The target is sortase.

Target sequence: MPARLSVSSVGIDGEQVVAMGTNAQGQIYPPPRTTMWYDKSAQLGTDGRTVIAGHVTYDGPDEFYDLDQVGVGAPINITCTDGRRLTYTVTNKRSELKTKVTTDQQVWGGSSSPVLVLITCDKNSPVVGQHHLNNYLVWATPA

Starting minibinder sequence: GKYPPEHDSLIDMALMFRFLESPYRGKLLKLQEKLEKIQENGEEFTEEEKEEYLDMYDLMVDWYEENYLYQ

Predicted starting complex, target first:
């Protein structure tokens, strides 16, 4: 299981990852100042898509505030709870409407190889009510 | 301010994911297509389009509460 996450090119350094399902309201909603592995997604390092979510803001900037600045080719490092260290290379990134993300098979679908998906809100997308309209998504594959 | 509301939410994803099982799936997908085209054209949302999104969000919340309380 993932324990620590680094995207050092954008200042995300050794940030906590906790394994979580949806809350009582059916939400993927990590605690503040941490990230979560969505535990219905693929186990890290196995074939499939491993989804890790974090807030862009939570009473100020949160762990994924600057994730949207990551470049294709940047490394992502994960230290597992058992001490294993995995390195991924960013392959794709985009802003996407939250309504589209829910049906996006590149996030929730299967994969014949390991894929890491990082999800936060897009802090530059329009705000309607208390919600940014878009998520920001980053895909990575083993280095 | 400099930041959006006190916690910027990922909650929409989980609610929307469950909503795909509802009879309102078609309405959600139609709104998704409309908003996507507006963003792809670099346009800003009108107040009517923002209200349409908020109405869909309320519908998703209401459907989720009703169906997860009664399962």
């Amino acid at each position: 299981m993932p324990a620590r996450l680094s995207v050092s090119s954008v200042g995300i350094d050794g940030e906590q990852v906790v394994a979580m399902g949806t809350n009582a309201q059916g939400q993927i909603y990590p605690p503040p100042r941490t990230t979560m592995w969505y535990d219905k997604s693929a186990q890290l390092g196995t074939d499939g898509r491993t989804v890790i979510a974090g807030h862009v803001t939570y009473d100020g900037p949160d762990e994924f505030y600057d994730l949207d600045q990551v470049g294709v080719g940047a490394p992502i490092n994960i230290t597992c709870t058992d001490g294993r260290r995995l390195t991924y290379t960013v392959t794709n990134k985009r802003s996407e409407l939250k309504t589209k993300v829910t049906t996006d098979q590149q996030v929730w679908g299967g994969s014949s190889s390991p894929v890491l998906v990082l999800i936060t809100c897009d802090k530059n997308s329009p705000v309607v009510g208390q919600h940014h309209l878009n998520n920001y998504l980053v895909w990575a594959t083993p280095a | 301010g400099k930041y959006p509301p006190e916690h910027d939410s990922l909650i929409d994803m989980a609610l929307m994911f469950r909503f795909l099982e509802s009879p309102y799936r078609g309405k959600l997908l139609k709104l998704q297509e409309k908003l996507e085209k507006i963003q792809e054209n670099g346009e800003e949302f009108t107040e009517e389009e923002k209200e349409e999104y908020l109405d869909m969000y309320d519908l998703m919340v209401d459907w989720y509460e009703e169906n997860y309380l009664y399962q």

All structures and mutation effects described here are computed, not measured in experiments.

The first variant, H7N+K50E, is predicted to be neutral. It puts an amide in place of the binder's loop residue His7 and reverses the charge at position 50 in helix 3. Neither this variant nor the starting design can be placed reliably on the target, so there are no contacts to compare. The start remains the running best.

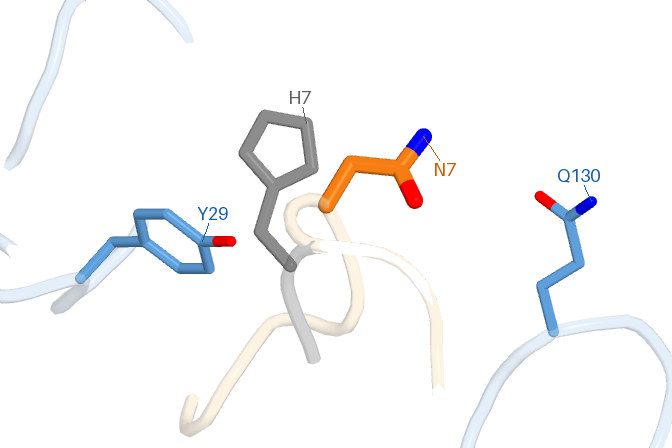
H7N near target Tyr29 and Gln130, with the old binder laid onto the new pose, the old side chain in gray, the new one in orange and target residues in blue. Here and below, any dashes link polar atoms that lie close in one sampled model; the text goes by what most predictions agree on, which may be fewer bonds.

With L35D, predicted affinity decreases. Aspartate is charged and favors helices less than leucine does, which may matter in the binder's helix 2, but no trustworthy binding geometry is available to support an explanation.

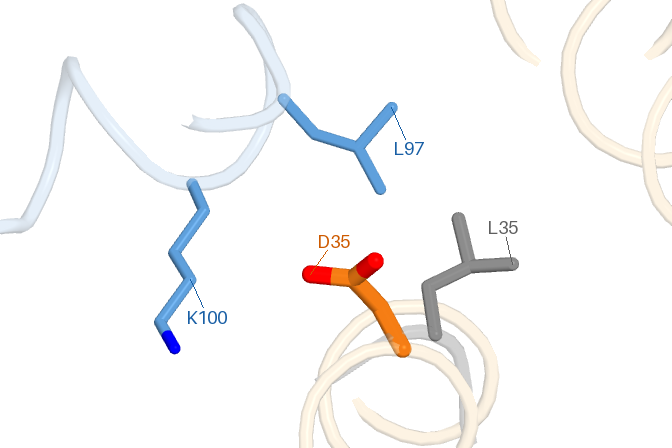
L35D near target Leu97 and Lys100, with the old binder laid onto the new pose.

L15S leaves predicted affinity about the same. A hydrophobic side chain in binder helix 1 becomes small and polar, and the binding mode is uncertain with either. The leucine stays.

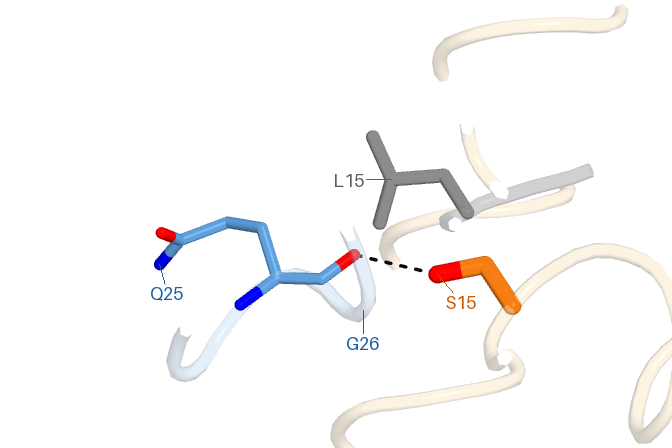
L15S with target Gln25 and Gly26.

E6D is predicted to be neutral. This binder loop residue keeps its charge but shortens by one carbon, and the aspartate only grazes target Thr57, Tyr58 and Asp59. The mutation is not kept.

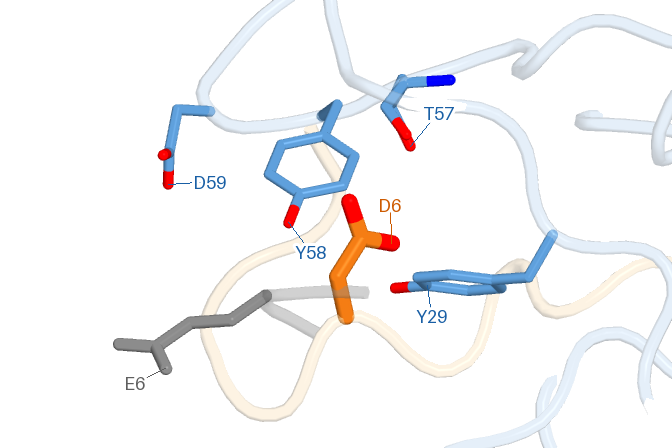
E6D near target Tyr29, Thr57, Tyr58 and Asp59, with the old binder superimposed on the new pose.

L10V+I11V is predicted to boost binding and becomes the running best. Where the start had no dependable placement, both loop valines now make backbone hydrogen bonds with the backbone of target Ile28. Binder Val10 nestles against target Pro30, Ala53, His55, Ile119 and Thr120, and its backbone bonds to target Asn135. Binder Val11 lies against target Ile28, Trp108 and Ile119. Valine is compact and favors an extended backbone, so it plausibly fits this largely hydrophobic site while letting the chains pair. Neither mutation can be credited alone.

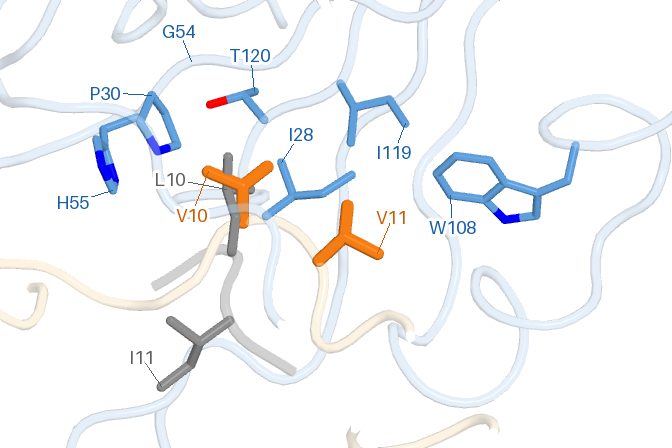
L10V+I11V among target Ile28, Pro30, His55, Trp108 and Ile119.

D12L is predicted to be deleterious. The binder's loop residue Asp12 hydrogen-bonds to target Gln27, whereas leucine merely brushes that residue and target Gly26, Lys98 and Thr102. It appears to give up a polar contact without supplying useful packing. Contacts also shift elsewhere, with binder His7 moving its hydrogen bond from target Tyr29 to Asp59.

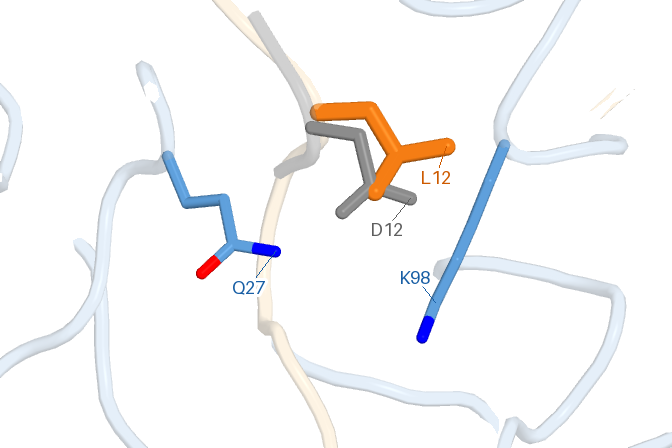
D12L with target Gln27 and Lys98.

Predicted affinity holds steady with E65D. In binder helix 3, either acid makes only glancing contact with target Gln25, so shortening it probably changes little. The running best is still L10V+I11V.

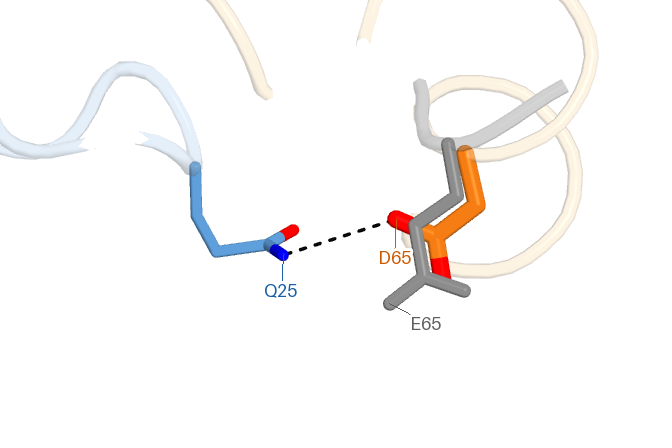
E65D beside target Gln25.

D8R+M13D is predicted to diminish binding. In the binder's loop, Asp8 forms a salt bridge with target Lys98 and hydrogen bonds with target His55, His131 and His132. Arginine loses these and rests against target Tyr29. In helix 1, binder Met13 packs against target Thr22, Ile28, Tyr38 and Trp108, while aspartate offers only a hydrogen bond to Tyr38. Reversing a paired charge and putting an acid on a hydrophobic patch could each be costly.

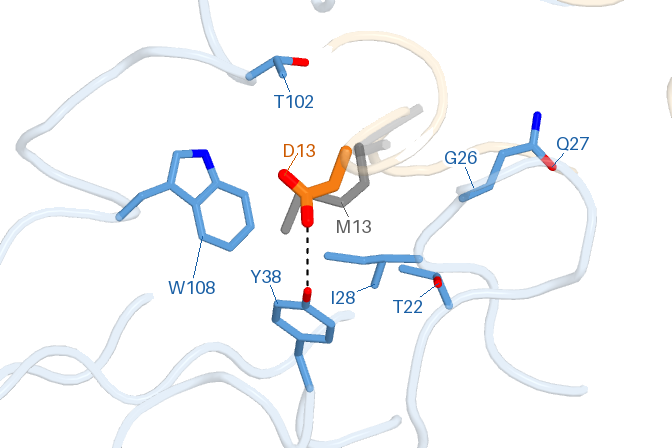
M13D with target Thr22, Ile28, Tyr38 and Trp108.

For V10K+L15H, predicted affinity decreases, and the binder no longer has a well-defined placement. Lysine brings a long, charged chain to the mostly nonpolar site of binder Val10. Histidine replaces binder Leu15, which leans on target Gln27 and pairs its backbone with target Gly26. Burying a charge is a plausible cause, though the two effects cannot be separated.

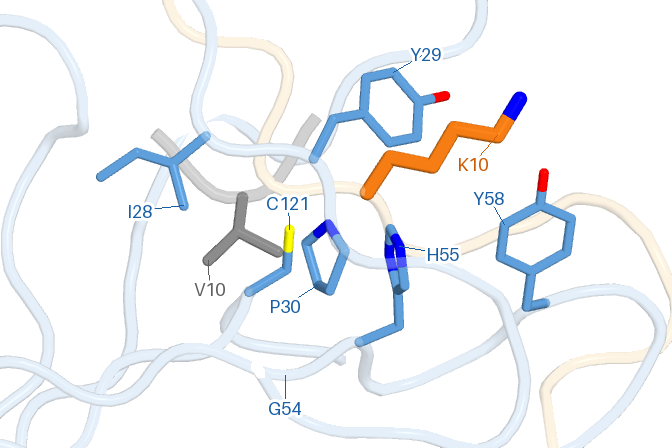
V10K near target Ile28, Pro30, His55 and Cys121, with the variant laid onto the earlier design's pose.

V10E+L35Y is predicted to be deleterious. Binder position 10 now carries a negative charge, and a bulkier ring replaces binder Leu35, which sits against target Leu97. The resulting pose is uncertain. The Val10 site may disfavor either charge, but the tyrosine could also contribute.

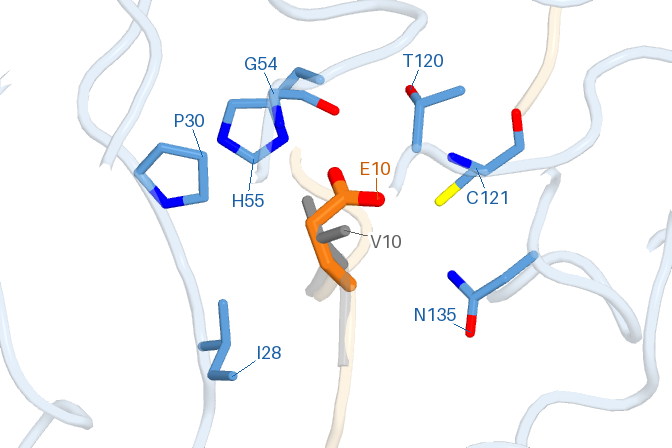
V10E among target Ile28, Pro30, His55, Thr120 and Asn135.

H7T+Y57S is predicted to diminish binding sharply. In the running best, binder His7 hydrogen-bonds to target Tyr29 and packs against Tyr58, while Tyr57 in binder helix 3 hydrogen-bonds to target Gln27 and packs against His131. The variant has no reliable pose. Both replacements carry hydroxyls, but they probably lack the reach and surface of the rings.

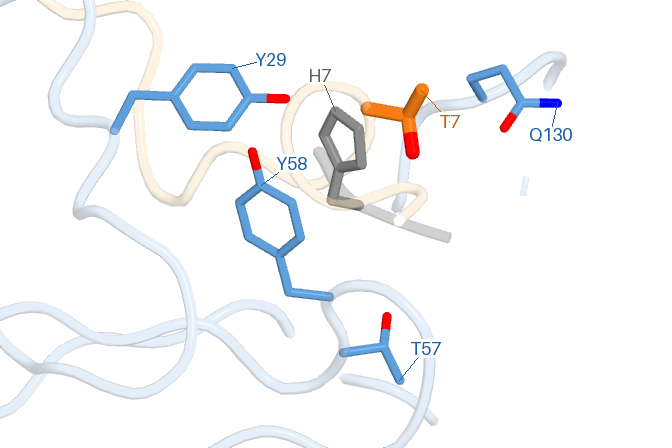
H7T near target Tyr29, Thr57, Tyr58 and Gln130, with the variant superimposed on the earlier design's pose.

With Y53L+V61I, both in binder helix 3, predicted affinity decreases. Binder Tyr53 spans target Val128, His131 and Leu133, whereas binder Val61 hardly reaches target Gln25. Losing the broad aromatic contact seems the likelier cause, although the mutations come together and the variant's placement is too uncertain to tell.

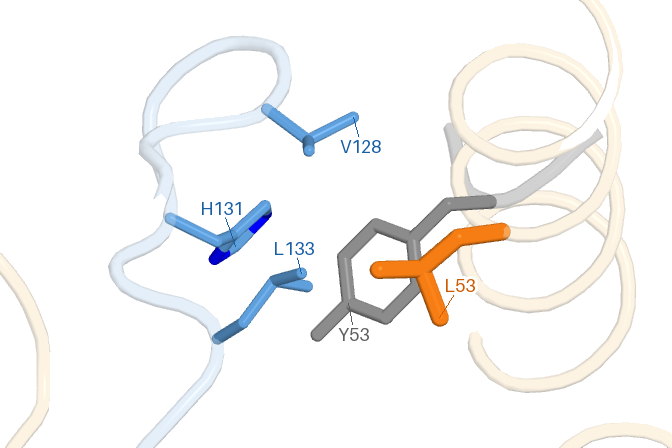
Y53L with target Val128, His131 and Leu133.

M16I is predicted to be beneficial and joins the two valines in the running best. At this position in binder helix 1, both methionine and isoleucine pack against target Thr99 and Thr102. Elsewhere, binder Glu6 gains contact with target Asp59. The less flexible isoleucine may sit better on the threonines, but the contacts alone do not explain the gain.

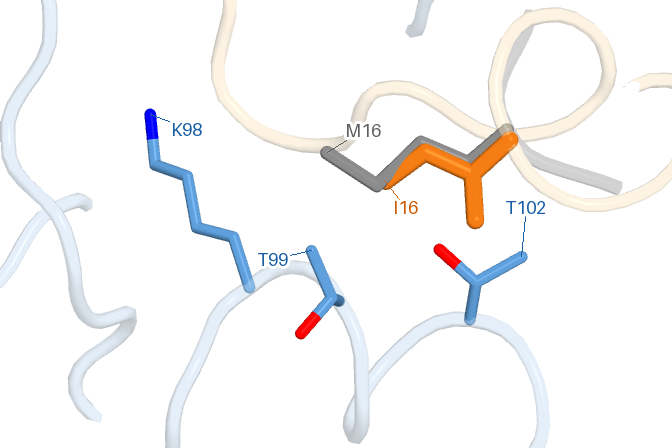
M16I beside target Lys98, Thr99 and Thr102.

D12F is predicted to be neutral, so the binder keeps Asp12. The hydrogen bond from this position to target Gln27 disappears, but the ring packs against target Lys98, and binder Ser9 picks up a bond to Gln27, among other shifts. Such compensation may be why phenylalanine is tolerated where leucine, tested before M16I, is not.

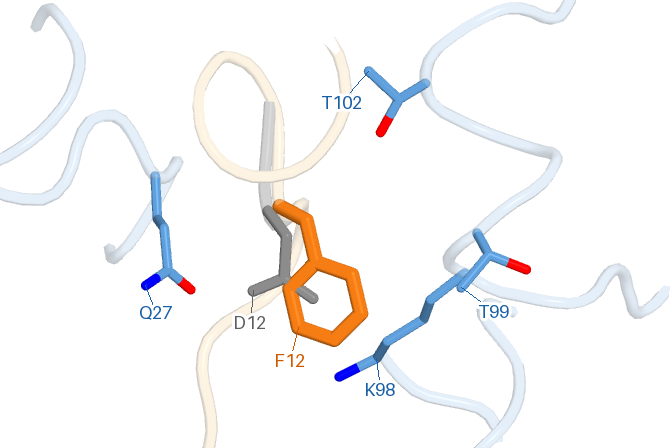
D12F with target Gln27, Lys98, Thr99 and Thr102.

Predicted affinity decreases steeply with H7D+V10L. Binder Asp7 only skims target Tyr29, losing histidine's hydrogen bond and its packing against target Tyr29 and Tyr58. Binder Leu10 still occupies its site and reaches target Gly54, but loses contact with target His55 and Ile119 and the backbone pairing with Ile28. Binder Glu6 also loses contacts with target Thr57, Tyr58 and Asp59. The larger leucine may displace the loop, though either mutation could be responsible.

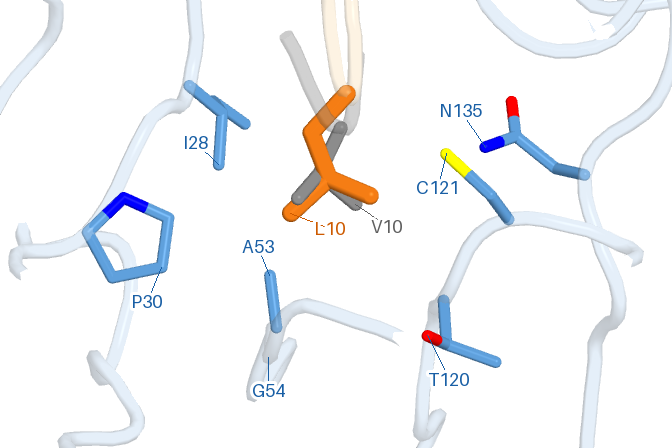
V10L among target Ile28, Pro30, Ala53, Gly54 and Thr120.

A14E is predicted to boost binding and is carried forward. In binder helix 1, glutamate keeps alanine's packing and backbone hydrogen bond with target Gly26 and forms no salt bridge, so its own contacts do not account for the gain. The binder's loop adjusts, which may contribute: Pro5 gains packing against target His131 and His7 gains a hydrogen bond to target Asp59, although Glu6 loses a backbone bond to target Thr57.

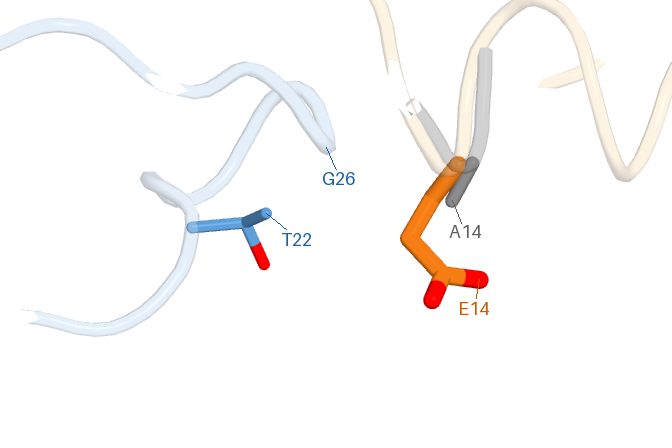
A14E beside target Thr22 and Gly26.

The best design overall is L10V+I11V+A14E+M16I, with a confidently modelled interface and far higher predicted affinity than the start.

Final sequence: GKYPPEHDSVVDMELIFRFLESPYRGKLLKLQEKLEKIQENGEEFTEEEKEEYLDMYDLMVDWYEENYLYQ

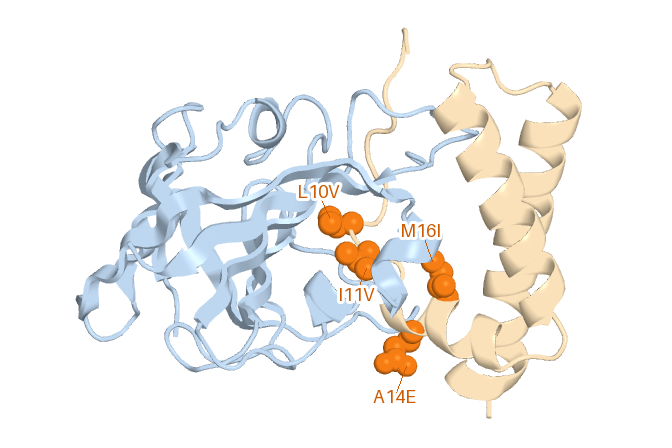
The final complex, with the target in pale blue, the binder in pale orange and side chains that differ from the start as orange spheres.

Against this sortase, the predictions favor a binder whose backbone pairs with target Ile28 and Gly26, with compact valines at binder positions 10 and 11. Around them, they favor keeping binder His7 against target Tyr58, an acid at binder position 8 for target Lys98, and hydrophobic Met13 for the patch around target Trp108. In binder helix 1, glutamate is preferred to alanine at 14 and isoleucine to methionine at 16, for less clear reasons. The other helices support the interface with Leu35 on target Leu97 and aromatic Tyr53 and Tyr57 around target His131. Binder position 12 accepts aspartate or phenylalanine, and position 65 accepts either acid.

The predictions argue against leucine at binder position 12 and aspartate at 35. On the evidence of paired mutations only, they also disfavor charge or extra bulk at 10, a positive charge at 8, an acid at 13, and loss of the rings at 7, 53 and 57.